Scientist: The target is diaminobutyrate-2-oxoglutarate aminotransferase from Gammaproteobacteria, possibly just one domain of it: MHTCEDLIRVFNALFLNTEATELEGGGVEPIYQPSTGAGRAHKIVFTSDYFSSGLHEVAHWCLAGKERRKQIDFGYWYNPDGRTAVQQQEFERVEVKPQAIEWFFSKSVGIKFRVSADNLQNDLGASVAFKRAVYTQTLAYIQNGLPTRAARFSEALREFYRKAPLSNENFSYSDL

The starting binder is a nanobody, numbered sequentially rather than by an antibody scheme: EVQLVESGGGLVQAGGSLRLSCVASGIDLSRLLMAWYRQPPGNERDWVATILFRVIQYADSVKGRFTVSRDNAKNTLYLQMNSLEPEDTATYYCWDFDHKIWGQGTLVTVSS

The predicted pose of the binder on its target:
């Protein structure tokens, strides 16, 4: 039901011509590649054709500022299971807004959102503080609106997947 | 063989209207990301509009004047062009992003 090809189509329908940016699956690692010249699109590459990985990378892209989008960007800091508690705290701080946006996207397509803490080696999981921060940020986005590119993508996803507009009722802390 | 064939171009006076058609064969347009582009004489191809189901985007220069639509039963993409201006003079092409195929184009000439 949820295919990466459809996700790519929705993204490219919105942003290929207006933001000169395309979404591409099948990467070994997630990466943002700025355009190499006039007439060429910037690329958001997500990992191994996983649908939710595509949502995650688009969420980060929606928050990236104009200067950040001129640079190659590997996105998520890759440090598998080697993070200290301090490093994990910093990772979680940076991830609050992107994961709140990803939660909106997940609801817009009708899949379950899972908070990513990416700390398997220490078996720490996502902290209560991180989950509460993501939830609080999501409520703030409901009240104040998503960033412009995120709002456009969420709306297009809802139109494509035939989902109703989202409100507080669609987001429960217990689902995190 | 996958083909896109545009038609409906012609000579029209400024302020007039035309409807372009893009008939597809060998593919089913209903789930594909499709677009209209145009190439003014002596210039590069410019994006006009994109359609994926109900998700539709227009270039600023044509917004409010042009409407893209699709008839799935006829496997045909349309571009309704209203309030035409001399600057709209171009060869108009439909484009299939998935199969990377252009049609042959249809010439629209808007006279003042």
């Amino acid at each position: 039901m949820h295919t990466c090809e459809d996700l790519i189509r929705v993204f490219n329908a919105l942003f290929l011509n207006t933001e000169a940016t395309e979404l591409e699956g099948g990467g070994v690692e997630p990466i943002y590649q700025p355009s190499t010249g006039a007439g060429r699109a910037h690329k958001i590459v997500f990992t191994s054709d996983y649908f939710s990985s595509g949502l995650h990378e688009v969420a980060h892209w929606c928050l990236a500022g104009k200067e950040r989008r001129k640079q190659i960007d590997f996105g998520y800091w890759y440090n598998p299971d080697g993070r200290t508690a301090v490093q994990q705290q910093e990772f979680e701080r940076v991830e609050v807004k992107p994961q709140a946006i990803e939660w909106f996207f997940s609801k817009s397509v009708g899949i379950k959102f899972r908070v990513s803490a990416d700390n398997l080696q220490n078996d720490l999981g996502a902290s209560v503080a991180f989950k509460r921060a993501v939830y609080t940020q999501t409520l703030a986005y409901i009240q104040n609106g998503l960033p412009t590119r995120a709002a456009r993508f969420s709306e297009a996803l809802r139109e494509f997947y035939r989902k109703a507009p989202l409100s507080n009722e669609n987001f429960s802390y217990s689902d995190l | 063989e996958v083909q896109l064939v545009e038609s409906g171009g012609g000579l029209v006076q400024a302020g007039g209207s035309l409807r372009l058609s893009c008939v597809a064969s060998g593919i089913d347009l209903s789930r594909l990301l499709m677009a209209w582009y145009r190439q003014p004489p002596g210039n590069e191809r410019d994006w006009v509009a994109t359609i994926l189901f109900r998700v539709i985007q227009y270039a600023d220069s044509v917004k409010g004047r042009f409407t893209v639509s699709r008839d799935n039963a006829k496997n045909t993409l349309y571009l309704q062009m209203n309030s035409l201006e001399p600057e709209d003079t171009a060869t108009y092409y439909c484009w299939d992003f998935d199969h990377k195929i252009w049609g042959q184009g249809t010439l629209v000439t808007v006279s003042s």

How does it sit?

Colleague: Every structure and outcome here is a computed estimate, with nothing measured. The binder's CDR2 lies across helical parts of the target: T50, L52, F53 and V55 together cover target R9, V10, A13, A156 and F160. Binder R54 pairs with target E159, and Q57 reaches L14 and R152. From CDR1, R31 pairs with target D6 and L33 rests on N12 and A13. From CDR3, D98 pairs with target R9 and F97 meets L16. Framework residues Y37 and W47 contact the target loop at N17 and T18.

Scientist: Binder D98 forms a salt bridge with target R9. What does D98Q do?

Colleague: The variant ranks far lower than the starting design and has no reliable pose. Glutamine can hydrogen-bond but carries no charge, so the pairing with R9 probably helps anchor the binder.

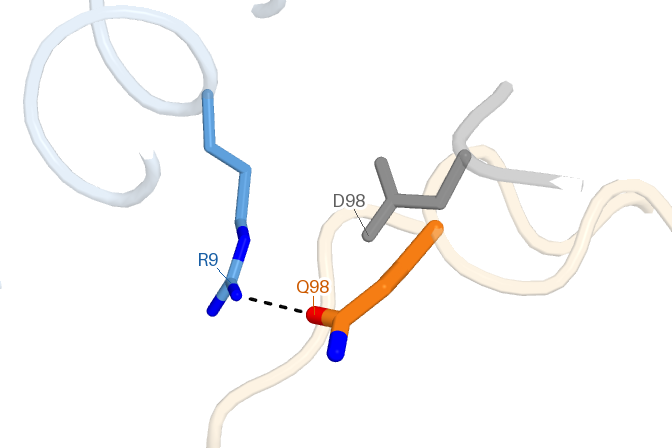
D98Q beside target R9, with the old side chain in gray, the new one in orange and the target in blue. In every panel, a dashed line is a polar contact in that particular model; the description keeps to bonds found in a majority of the models.

Scientist: And R31K, where the binder's arginine pairs with target D6?

Colleague: It is a poorer predicted binder, and its placement is uncertain. Lysine keeps the charge, so arginine's reach or broad guanidinium group may matter, but there is no trustworthy pose to show it.

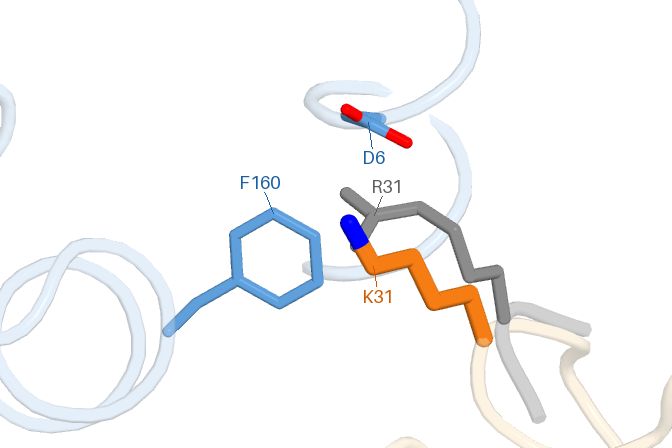
R31K with target D6 and F160.

Scientist: Binder V55 rests against target A156. What about V55L?

Colleague: It ranks about level with the parent, the best design so far, which stays. Leucine keeps A156 and reaches target E159, while binder Y37 loses its hydrogen bond to N17. The gain and loss may cancel.

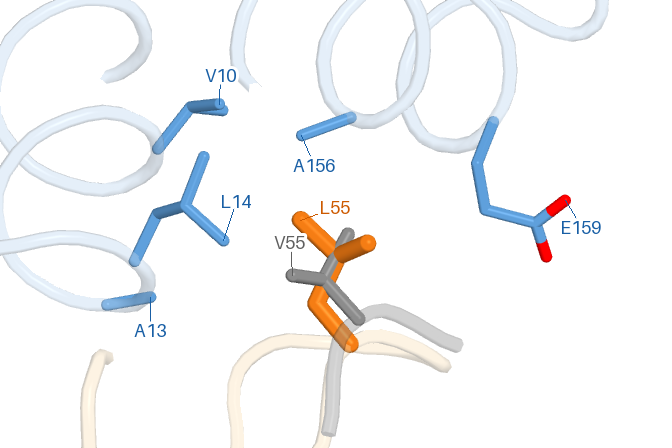
V55L with target V10, A13, L14, A156 and E159.

Scientist: And V55I, at that same contact with A156?

Colleague: That swap is predicted to strengthen binding, and the variant becomes the parent. Isoleucine touches target V10 as well as A156. It keeps valine's branching near the backbone and adds a carbon, which seems to fit this nonpolar patch better than leucine's shape does.

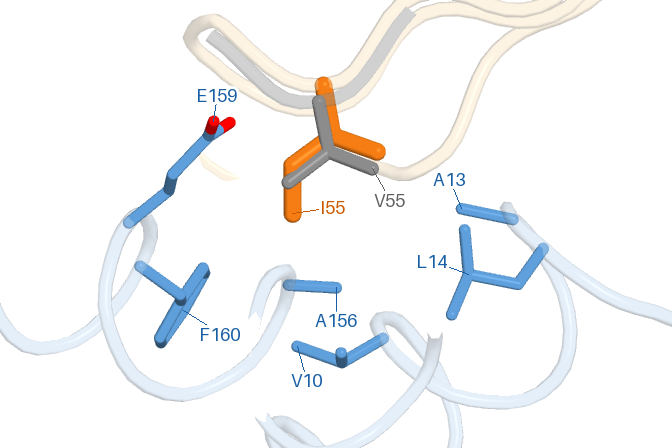
V55I with target V10, A13, L14, A156, E159 and F160.

Scientist: Binder L33 now lies against target R9, N12 and A13. How does L33E fare?

Colleague: It is far inferior by the score, and the binder finds no dependable position. Although R9 is nearby, a carboxylate pressed against A13 would probably give up water with little in return.

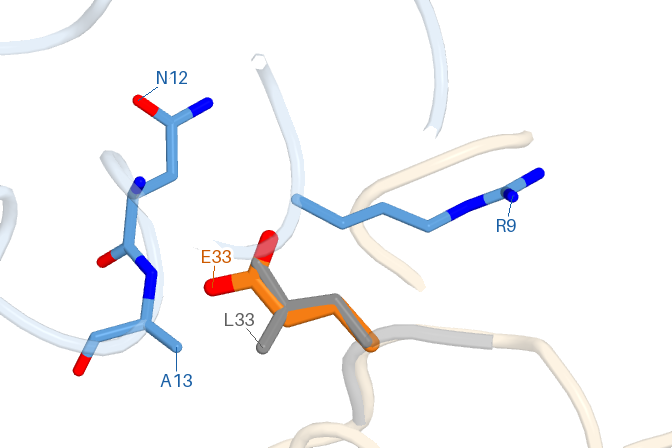
L33E laid onto the parent's pose, with target R9, N12 and A13.

Scientist: In this parent, binder R31 only grazes target R9. What happens with R31N?

Colleague: The variant ranks lower. Asparagine brushes R9 just as lightly, so the contacts don't explain the drop.

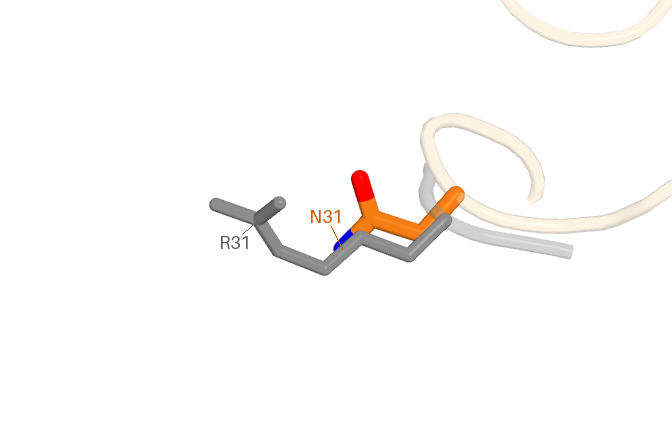
R31N, with no target residue close enough to be drawn.

Scientist: Binder L52 nestles among target R9, V10, A13 and F160. What about L52Y?

Colleague: This is a better predicted binder and takes over as the parent. Tyrosine gives up A13 but keeps R9, V10 and F160, and it hydrogen-bonds to target D6. Binder R54 also gains a hydrogen bond to the backbone of F160. A ring with a polar tip likely suits a nonpolar patch with an acid at its edge.

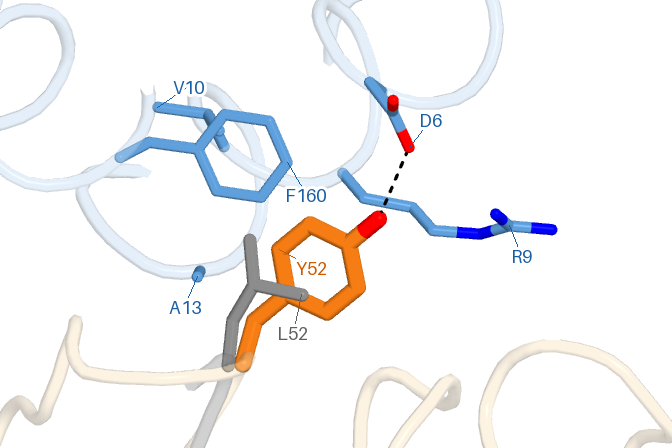
L52Y with target D6, R9, V10, A13 and F160.

Scientist: Binder I55 now touches target V10, A156 and F160. What does I55G do?

Colleague: It is predicted to weaken binding sharply, and no convincing pose emerges. Removing the side chain presumably leaves a hollow over that patch and makes CDR2 more flexible.

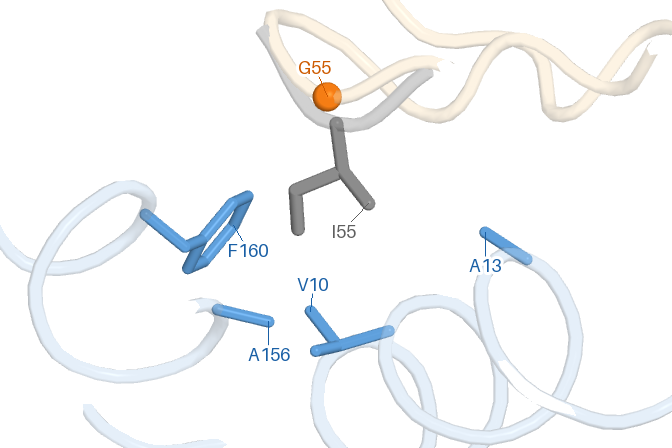
I55G laid onto the parent's pose, with target V10, A13, A156 and F160.

Scientist: Next is Y52H, replacing the tyrosine that bonds to target D6 and lies on R9, V10 and F160.

Colleague: That ranks far below the parent. Histidine holds R9 and V10 but loses D6 and F160. Binder T50 gains a hydrogen bond to target N17, yet R54 loses its packing against E159 and its bond to the F160 backbone, and I55 leaves A156. The smaller, more polar ring seems unable to span the site, unsettling its neighbors.

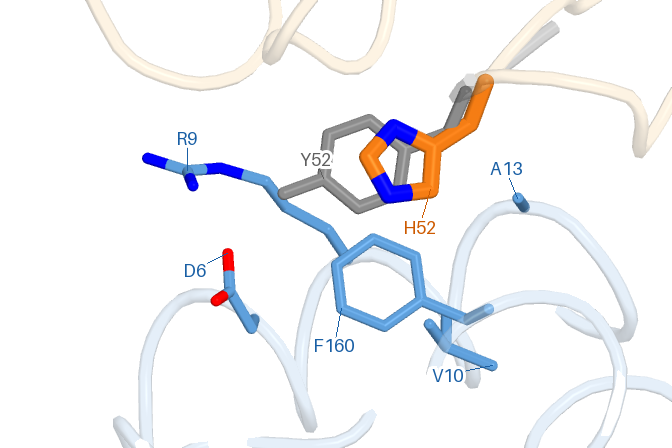
Y52H with target D6, R9, V10, A13 and F160.

Scientist: What about I55M, where the isoleucine meets target V10, A156 and F160?

Colleague: It is a much poorer predicted binder. Methionine keeps V10 and A156 but misses F160, and binder R54 loses both its packing and its salt bridge with target E159. Being nonpolar is apparently not enough here; a flexible, unbranched chain may brace the loop less well.

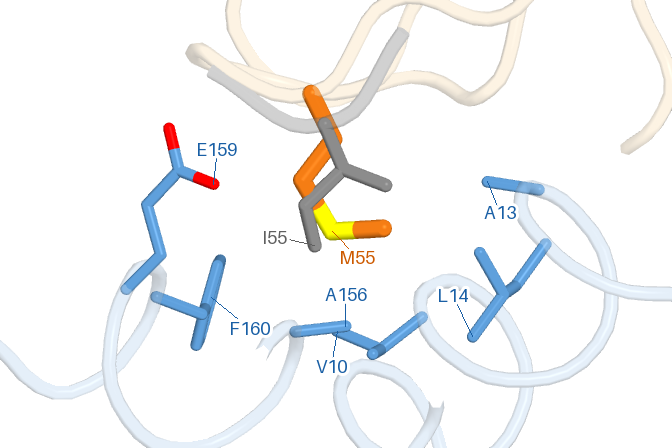
I55M with target V10, A13, L14, A156, E159 and F160.

Scientist: Binder Q57 leans on target L14 and hydrogen-bonds to R152. How does Q57T do?

Colleague: It is superior by the score, so T57 is carried forward with Y52 and I55. Threonine stays on L14 and trades R152 for a hydrogen bond to the backbone of target A13. Binder W47 gains a hydrogen bond to N17, while L33 leaves N12. A short side chain bonding to backbone may seat the binder more firmly than a long one reaching for a mobile arginine.

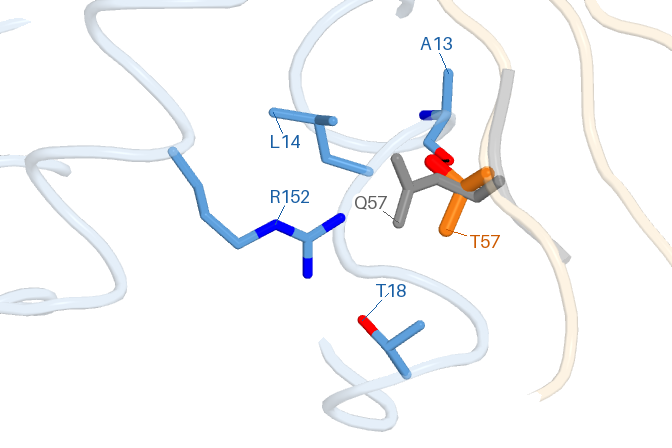
Q57T with target A13, L14, T18 and R152.

Scientist: With T57 in place, what does Y52L do? The tyrosine still contacts target D6, R9, V10 and F160.

Colleague: The variant ranks far lower. Leucine covers R9, V10, A13 and F160 but cannot bond to D6. Binder L33 regains N12, while W47 loses its bond to N17 and R54 its bonds to the backbone of E159 and F160. Tyrosine thus beats leucine in both backgrounds, probably through its own bond and by positioning its neighbors.

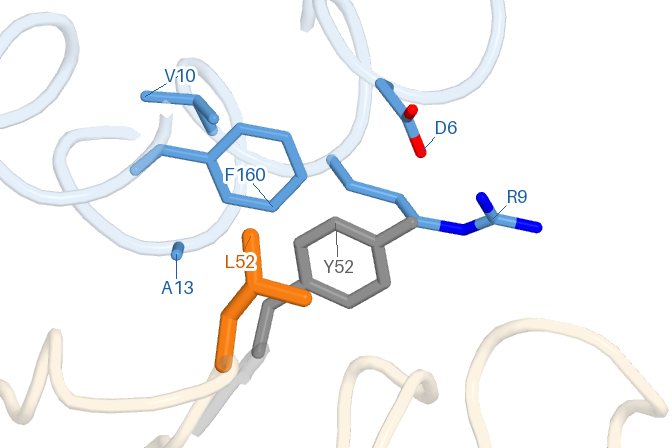
Y52L with target D6, R9, V10, A13 and F160.

Scientist: And L33E in this parent, where the binder's leucine touches target R9 and A13?

Colleague: Predicted binding weakens greatly again. This time there is a pose, with glutamate against A13 and hydrogen-bonded to its backbone, but no salt bridge to R9. Binder W47 loses its bond to N17, and R54 its packing and salt bridge with E159. Both results suggest that this spot accommodates an acid poorly.

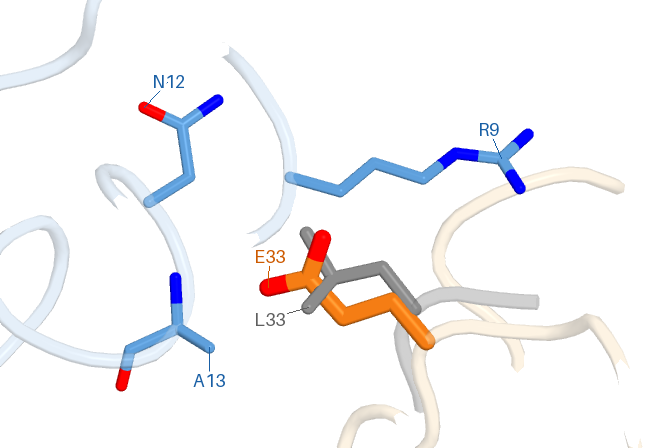
L33E with target R9, N12 and A13.

Scientist: Binder F53 sits against target F160. What about F53L?

Colleague: The ranking is essentially unchanged, and the parent keeps F53. Leucine also meets F160. Binder Y52 adds packing against D6 and R54 against F160, though R54 loses its salt bridge with E159. Nonpolar contact seems sufficient here, with or without a ring.

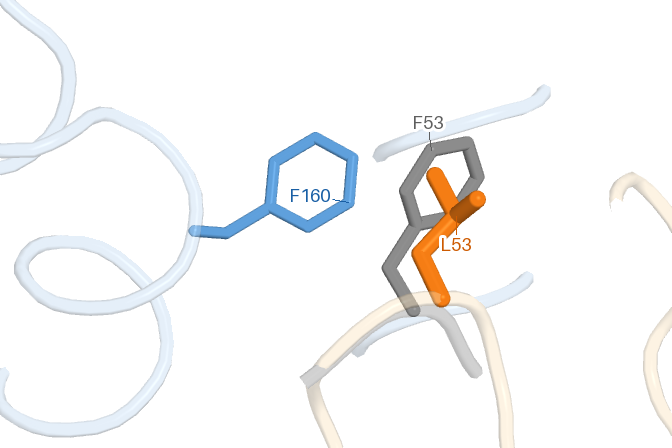
F53L with target F160.

Scientist: Binder R54 hydrogen-bonds to the backbone of target E159 and F160, forms a salt bridge with E159, and lies against both it and the like-charged R162. What does R54F do?

Colleague: It is inferior by the score. Phenylalanine makes only glancing contact with E159, and binder I55 loses its own contact with that residue. Arginine's polar interactions apparently outweigh any repulsion from R162.

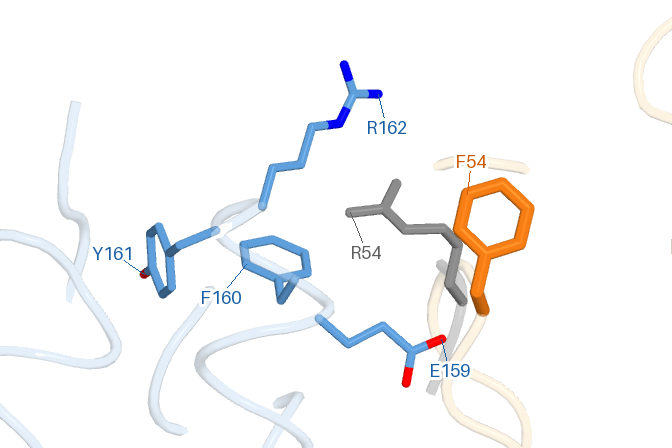
R54F with target E159, F160, Y161 and R162.

Scientist: Binder F97 rests on target L16. How does F97M compare?

Colleague: It ranks about the same, so F97 stays. Methionine lies on L16 too, suggesting that this loop contact tolerates different nonpolar shapes.

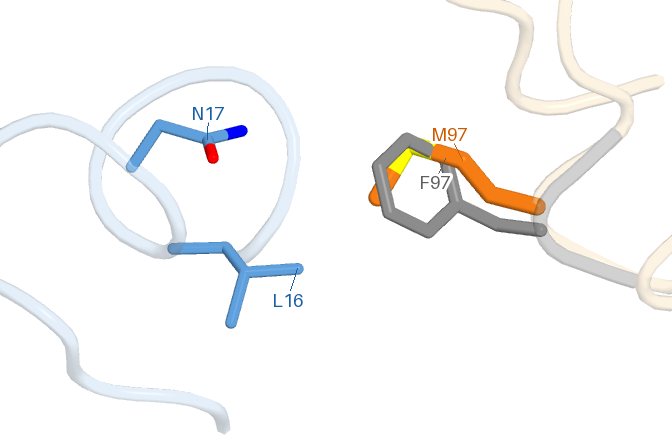
F97M with target L16 and N17.

Scientist: Which design comes out best overall?

Colleague: The one carrying L52Y, V55I and Q57T, all in CDR2. It ranks far higher than the start, and its interface is predicted with confidence: EVQLVESGGGLVQAGGSLRLSCVASGIDLSRLLMAWYRQPPGNERDWVATIYFRIITYADSVKGRFTVSRDNAKNTLYLQMNSLEPEDTATYYCWDFDHKIWGQGTLVTVSS

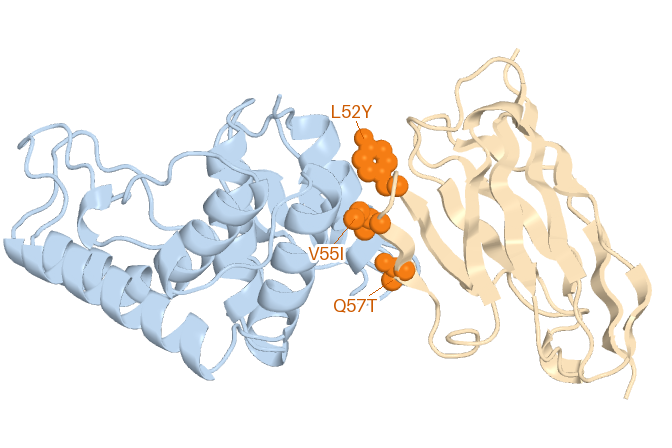
The final complex, with the target in pale blue, the binder in pale orange and the side chains that differ from the start as orange spheres.

Scientist: So what does this target want from a binder?

Colleague: The predictions favor a closely fitted CDR2 over target V10, A13, L14, A156 and F160, with polar partners around it. On the binder, that means tyrosine at 52 to cover the patch and reach target D6, isoleucine at 55 to fill it, and threonine at 57 to bond to the A13 backbone. They also favor keeping binder D98 opposite target R9, R54 opposite E159, and nonpolar L33 over A13. R31 does better than either replacement, though it is unclear why. Binder Y37, W47 and T50 contribute contacts but are untested.

Positions 53 and 97 look more forgiving, each accepting another sizable nonpolar side chain. The predictions argue against an acid at 33, removing the charge at 54 or 98, histidine or leucine at 52, and glycine or methionine at 55.